Student: What are we starting with?

Tutor: A nanobody against a Trm112 family protein from Cytophagales.

Target: MKASLMNKLCCPFDKHDLDLKVFVKNEAGDILEGLLTCVKCKRYFPIIYGIPVMTPDEYREKALEQPIVRRWLPDHRSEGFLLND

Starting nanobody: QVQLQESGGGLVQAGGSLRLSCAASEHSSGLITLGWFRQAPGKEREFVAAINRIVDSTYYADSVKGRFTISRDNAKRTQYLQMSSLKPEDTAVYYCAADDYLYEVDRPENYDYWGQGTQVTVSS

Backbone model:
């Protein structure tokens, strides 16, 4: 996702602005992983594989997204993937 | 599996304070959203507060904003609900909840893990 695309994006529910937090960029500055948050309704729209997922929560693919989103946790305790439960 | 245990409930006079705690098991390192809900008799479970660990943001229901504070201690895997200026209408069973994903924080159906609840009673 090009950073300039932020000028064209708004919350699909209320049309308000989105805040962006970037987690992964390539060398060209394209956003590969990030999180969009609506400033009004506080809904989340993750950016995964460079694509903003602008869909309602009930249509999101948790099983595909969750392994990536877990890497965004502040402590990066990814060793949790190596522990059997 | 994630296990949540609430503590700190009890009887308190109006205007008083309580701190609720919710301890999570070791298997909780993947939790993203941490929340508190409450349910008074004959009413639906309602949102109280939540914290998102990825963006480190907090959310409050309008009815508790300015009186309640959610926080967490990552080393202890414990979230807290500090309740101040308590009113009789705050009387309810308080539930700790958690989820390992990025859904809307104020919907109980978006939380996979729940504690058993702790009673808070505010007398006039």
């Amino acid at each position: 996702m090009k950073a300039s695309l932020m000028n064209k994006l708004c919350c699909p529910f209320d049309k308000h602005d989105l805040d962006l937090k970037v987690f992964v960029k390539n060398e060209a500055g394209d956003i590969l992983e990030g999180l969009l948050t609506c400033v009004k309704c506080k809904r989340y729209f993750p950016i995964i594989y460079g694509i903003p997922v602008m869909t309602p929560d009930e249509y999101r693919e948790k099983a595909l997204e969750q392994p990536i989103v877990r890497r965004w946790l502040p402590d990066h305790r990814s060793e949790g993937f190596l522990l059997n439960d | 599996q994630v296990q949540l245990q609430e503590s700190g409930g009890g009887l308190v006079q109006a205007g008083g304070s309580l701190r609720l705690s919710c301890a999570a098991s070791e298997h909780s390192s993947g939790l993203i959203t941490l929340g508190w809900f409450r349910q008074a008799p004959g009413k639906e479970r309602e949102f109280v507060a939540a914290i998102n660990r990825i963006v480190d943001s907090t959310y409050y229901a309008d009815s508790v904003k300015g009186r309640f504070t959610i926080s967490r201690d990552n080393a202890k895997r414990t979230q807290y609900l500090q309740m101040s200026s308590l009113k009789p209408e705050d009387t309810a069973v308080y539930y700790c909840a958690a989820d390992d994903y990025l859904y809307e924080v104020d919907r109980p159906e978006n939380y996979d893990y729940w504690g058993q609840g702790t009673q808070v009673t505010v007398s006039s």

Numbering is sequential along each chain, not by antibody convention. All structures and binding outcomes here are computed, not measured.

Student: How does the nanobody sit?

Tutor: Its CDR1 touches target L73, and CDR2 lies against target F23, Y44 and W72. In CDR3, L102 nestles among target L35, Y44, V69 and W72, while its neighbours meet the target's charged R43, D57, R60 and K62.

Student: Do the nanobody mutations I54L and E104G weaken or strengthen its grip?

Tutor: They are predicted to weaken it. L54 gains a backbone hydrogen bond to target R77 but leaves F23. Glycine at 104 gives up the salt bridge and packing with target R43. Either loss could matter, and the start remains the working design.

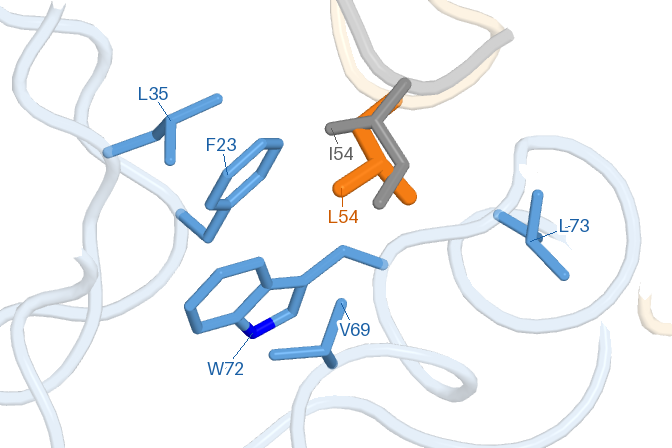
I54L near target F23, W72 and L73, with the old side chain gray, the new one orange and target residues blue. These views use one predicted model apiece and draw its polar contacts as dashes; some don't hold up in repeat predictions, and the text doesn't count them.

Student: Do L31F and S57G impair binding?

Tutor: No, predicted binding is about the same. Position 31 only grazes target L73 either way, and binder S57 had just a faint contact with target Y44 to lose. Neither mutation is kept.

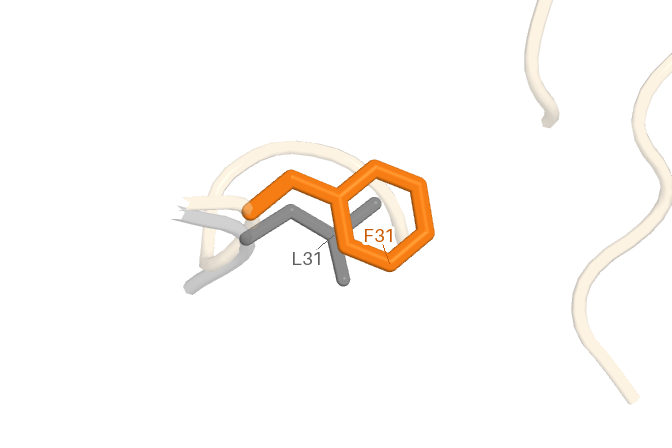
L31F, with no target residue close enough to draw.

Student: Do G30Y and E104Q make a better or a worse binder?

Tutor: A better one, as modelled. Y30 packs against target R70, which glycine hardly reached. Q104 trades the salt bridge with target R43 for a hydrogen bond and removes a negative charge beside target D57. Either could help, and both enter the working design.

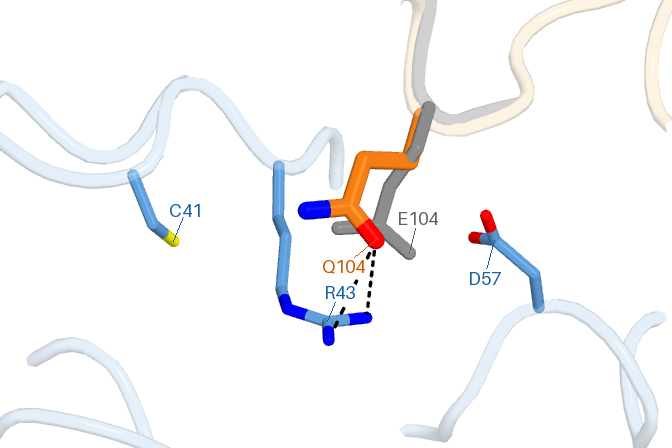
E104Q with target C41, R43 and D57.

Student: What do Y59R, L102Y and D112Q do to affinity?

Tutor: They lower predicted affinity. R59 loses the tyrosine's contacts with target K42 and Y44, and Q112 loses a salt bridge to target K62. The bulkier Y102 reaches target P46 but drops its backbone hydrogen bond to R60. All are discarded.

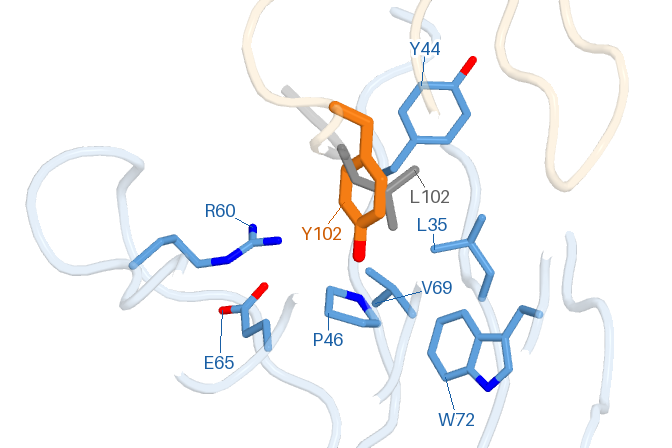
L102Y among target L35, Y44, P46, R60 and V69.

Student: Is S29M with Y30I and Y59E a gain in affinity?

Tutor: No, computed affinity falls. M29 makes little contact, and I30 keeps target R70 while adding L82. E59 still lies against target K42 but loses the hydrogen bond to Y44, and binder I32 and R53 slip off target L73. We keep the working design.

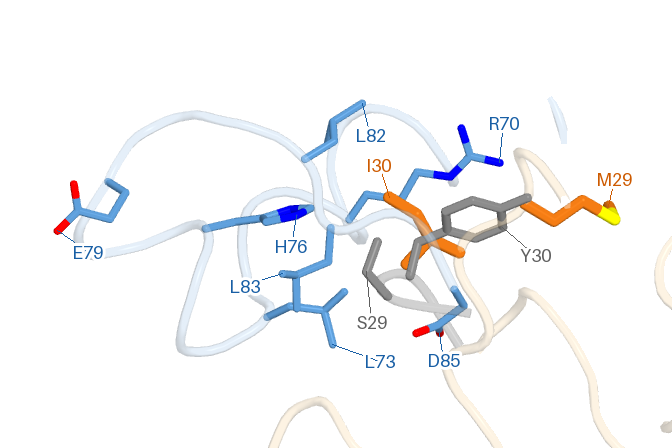
Y30I and S29M near target R70, L73, L82 and D85.

Student: Do I54L, S57K and Y59F tighten or loosen the grip?

Tutor: They loosen it in the model, so none is kept. K57 gains a salt bridge to target D19, and F59 spreads over target T37, V39, K42 and Y44. But L54 again leaves target F23, and binder D100 loses its salt bridge to target K62. Two setbacks with L54 suggest that isoleucine's shape fits better, though neither isolates it.

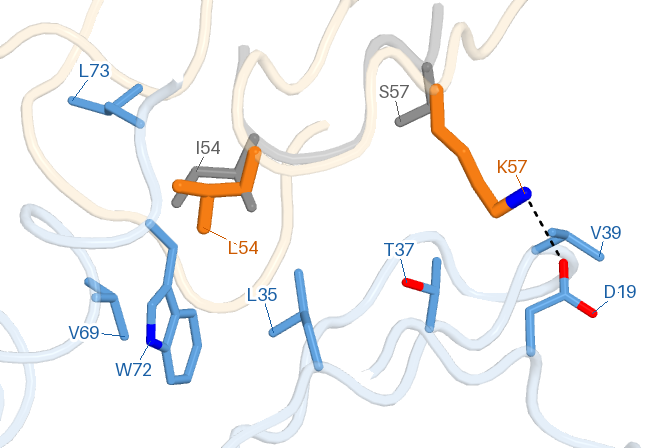
I54L and S57K near target D19, L35, V39, W72 and L73.

Student: Is binding impaired by V55I, Y59F and D112Q?

Tutor: No, it is predicted to improve, and this becomes the working design. The longer I55 adds target F23 and L35 to its contact with K21. F59 packs against target V39, K42 and Y44, while binder S57 now supplies a hydrogen bond to Y44. The extra packing plausibly outweighs Q112's lost salt bridge. Y59F and D112Q each appeared in a poorer variant, so their company matters.

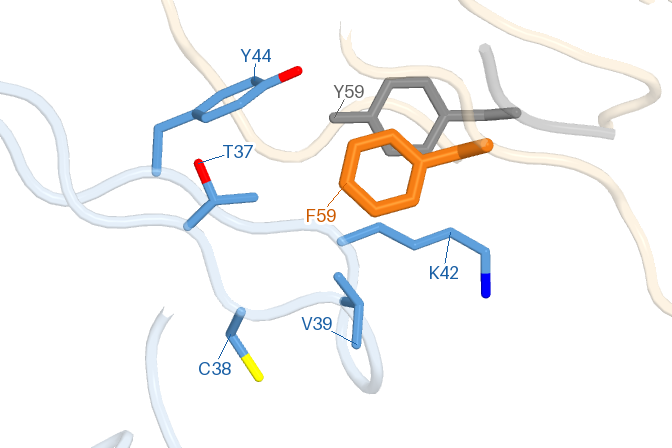
Y59F with target T37, V39, K42 and Y44.

Student: Is the binder better or worse with I55V, Y101W and Q104R?

Tutor: Worse, by prediction. V55 no longer reaches target F23. W101 loses the contact with target R60 and the hydrogen bond to E65, while R104 puts a positive charge beside target R43, probably causing repulsion. The working design stands.

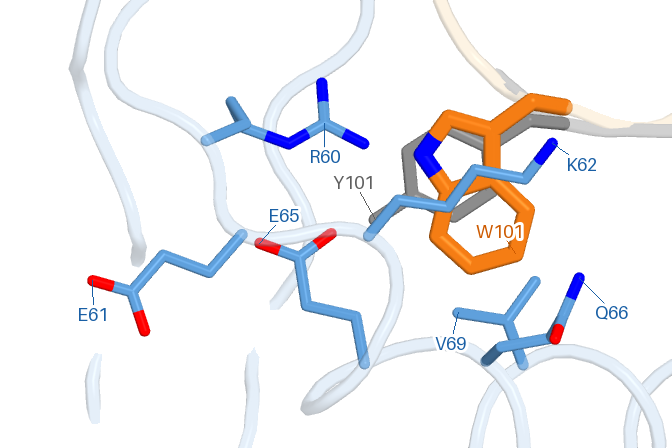
Y101W with target R60, K62, E65, Q66 and V69.

Student: How does affinity respond to N52R, F59I and Y103T?

Tutor: It is expected to drop, so they are set aside. R52 hydrogen-bonds to the backbone of target K42 instead of to Y44. I59 retains only target K42, and T103 loses its packing on target D57. The two aromatic rings seem to cover surface that smaller side chains cannot.

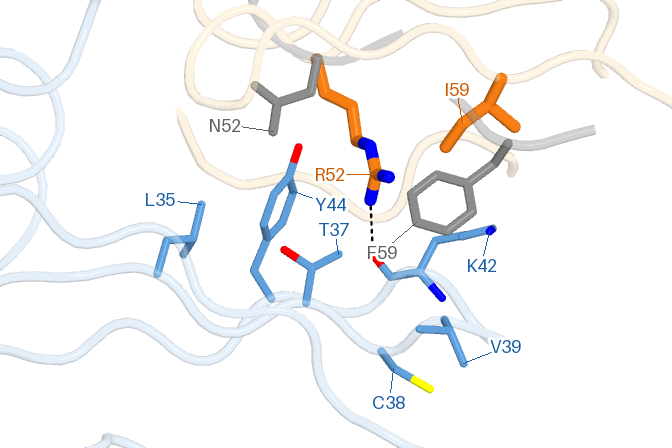
F59I and N52R near target V39, K42 and Y44.

Student: Does N110Q alone gain affinity?

Tutor: No, it reduces predicted affinity and is not kept. The asparagine only brushes target D57, and the glutamine only brushes K62, so local contacts explain little. Elsewhere, some contacts form, but binder I55 leaves target F23 and binder S57 loses its bond to Y44.

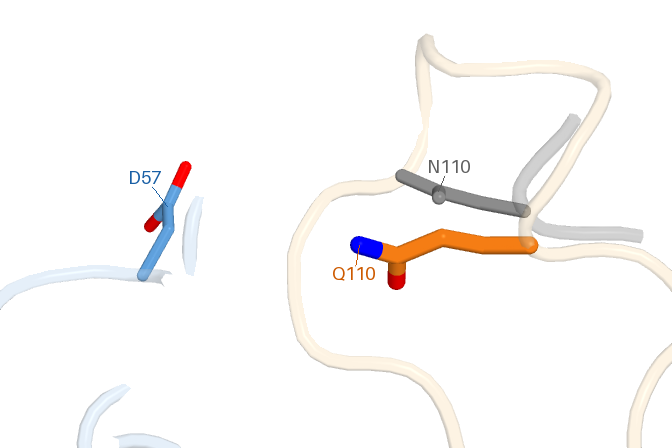
N110Q near target D57.

Student: Do S29F, Y30S and I32A strengthen or weaken the hold?

Tutor: They weaken the modelled hold. F29 finds no steady partner, S30 gives up target R70, and A32 scarcely reaches target L73. Shrinking positions 30 and 32 probably strips useful packing from the target's helix. Nothing is carried forward.

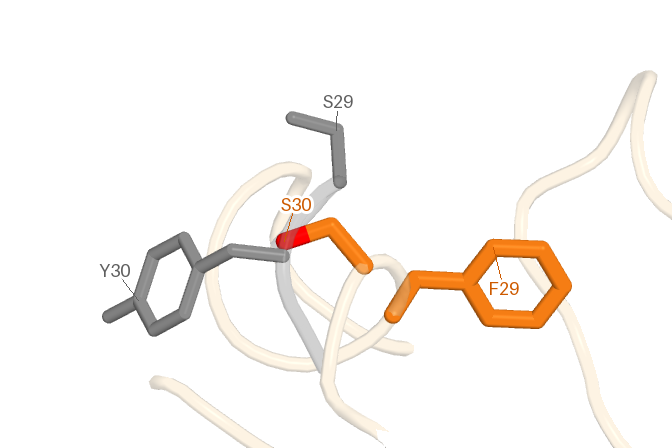
Y30S and S29F, with the old binder laid onto the new pose and no target residue close enough to draw.

Student: Do S29N, I32W and N110Y harm binding?

Tutor: Yes, predicted binding suffers badly, and they are dropped. N29 remains peripheral, W32 spreads over target Q66, V69, R70 and L73, and Y110 hydrogen-bonds to target D57. Yet binder F47, I55 and S57 lose contacts with target K42, F23 and Y44, respectively. The added bulk may shift the whole nanobody.

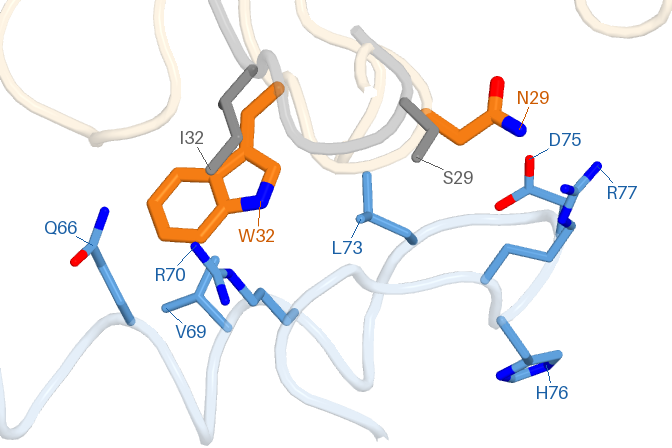
I32W and S29N near target Q66, V69, R70, L73 and D75.

Student: Do Y30Q, R53N and Q104Y give a better or a poorer binder?

Tutor: A much poorer one, as computed. Q30 loses the packing against target R70, and N53 loses both the packing on target L73 and the salt bridge to D75. Y104 lies against target C41 and R43 but no longer hydrogen-bonds to them. With losses in every loop, no single mutation can be blamed, and none stays.

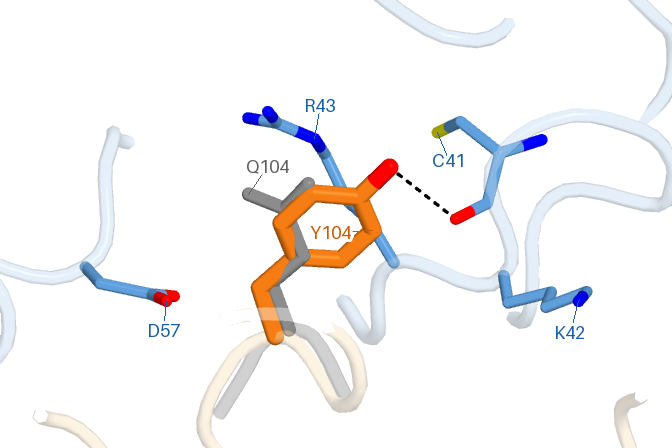
Q104Y with target C41, R43 and D57.

Student: What happens to affinity with S57T and Q104E?

Tutor: Predicted affinity falls. T57 loses the hydrogen bond to target Y44. E104 restores the salt bridge with target R43, but also the like charge beside target D57. Between those opposite charges, neutral glutamine seems the better fit, and the working design is unchanged.

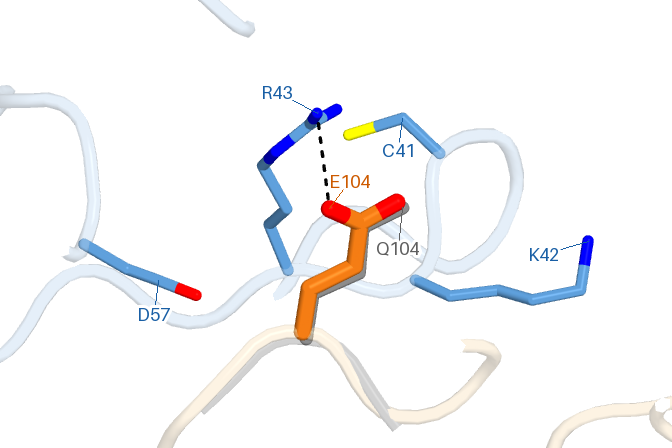
Q104E with target C41, R43 and D57.

Student: Is Y101D an affinity gain?

Tutor: Yes, modelled affinity improves, and this single mutation joins the working design. Tyrosine packed against target R60, K62, E65 and Q66. Aspartate covers less but forms a salt bridge with R60, while binder Y103 now packs on target R60 and K62. These gains apparently outweigh the lost hydrogen bond to target E65 and the new like charge beside it.

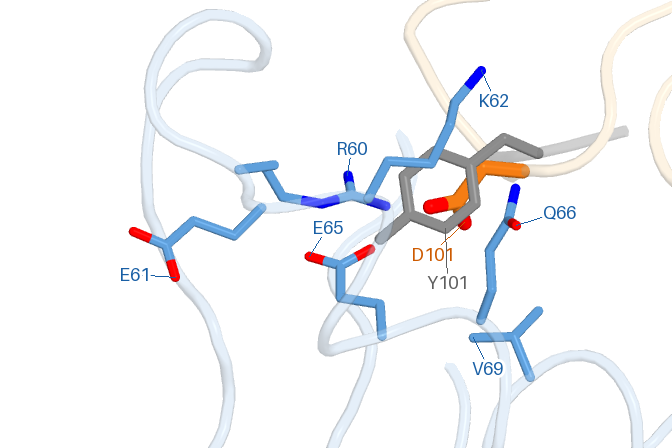
Y101D with target R60, K62, E65 and Q66.

Student: Do I32V, D99E and N110Q weaken or strengthen the grip?

Tutor: They strengthen the predicted grip and are kept. V32 preserves the packing on target V69 and L73, and E99 the salt bridge to K62. Q110 keeps a hydrogen bond to target D57 and adds packing there. Binder L102 also picks up target W72, and Q112 bonds to K62. N110Q fared worse alone in an earlier background, so any benefit from it seems to depend on context.

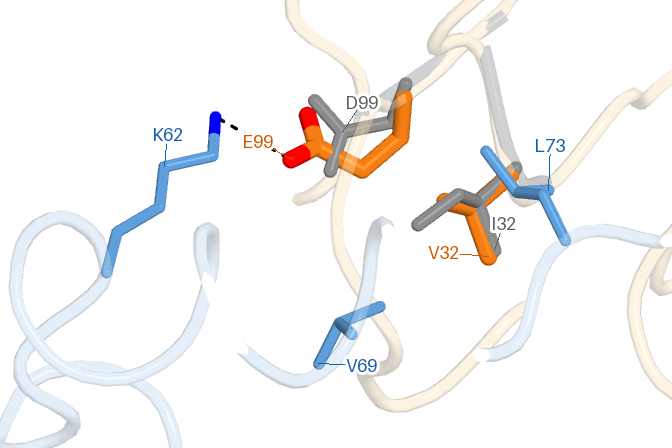
I32V and D99E with target K62, V69 and L73.

Student: Which design is best overall?

Tutor: That last variant, predicted to bind far better than the start, with a confidently modelled interface. It carries G30Y, I32V, V55I, Y59F, D99E, Y101D, E104Q, N110Q and D112Q.

Final nanobody: QVQLQESGGGLVQAGGSLRLSCAASEHSSYLVTLGWFRQAPGKEREFVAAINRIIDSTFYADSVKGRFTISRDNAKRTQYLQMSSLKPEDTAVYYCAAEDDLYQVDRPEQYQYWGQGTQVTVSS

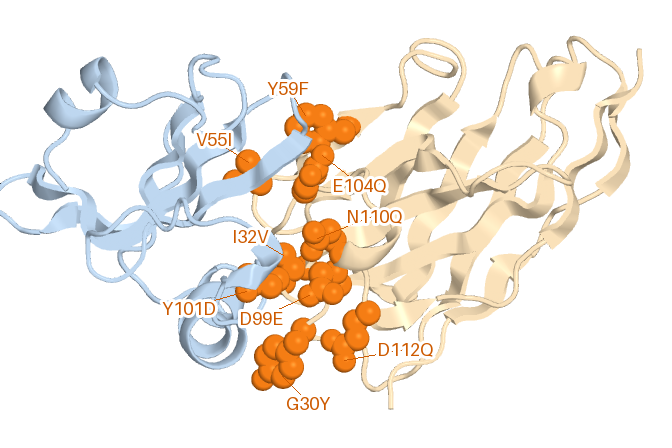
The final complex, with the target pale blue, the binder pale orange and side chains that differ from the start as orange spheres.

Student: So what does this target want from a binder?

Tutor: The predictions favor hydrophobic packing with well-placed charges beside it. Binder I54, I55 and L102 cover target F23, L35 and W72, while F59 lies over target V39, K42 and Y44, with binder S57 hydrogen-bonding to Y44. Along the target's helix, they favor tyrosine at binder position 30 and a modest branched side chain at 32.

In CDR3, they favor acidic residues at 99 to 101 facing target R60 and K62, tyrosine at 103, and neutral glutamine at 104 between target R43 and D57. They lean against leucine at 54, a charge at 59 or 104, alanine or tryptophan at 32, and bigger rings at 101 or 102. Most of those mutations came in groups, so the clearest single lesson is aspartate at 101, opposite target R60.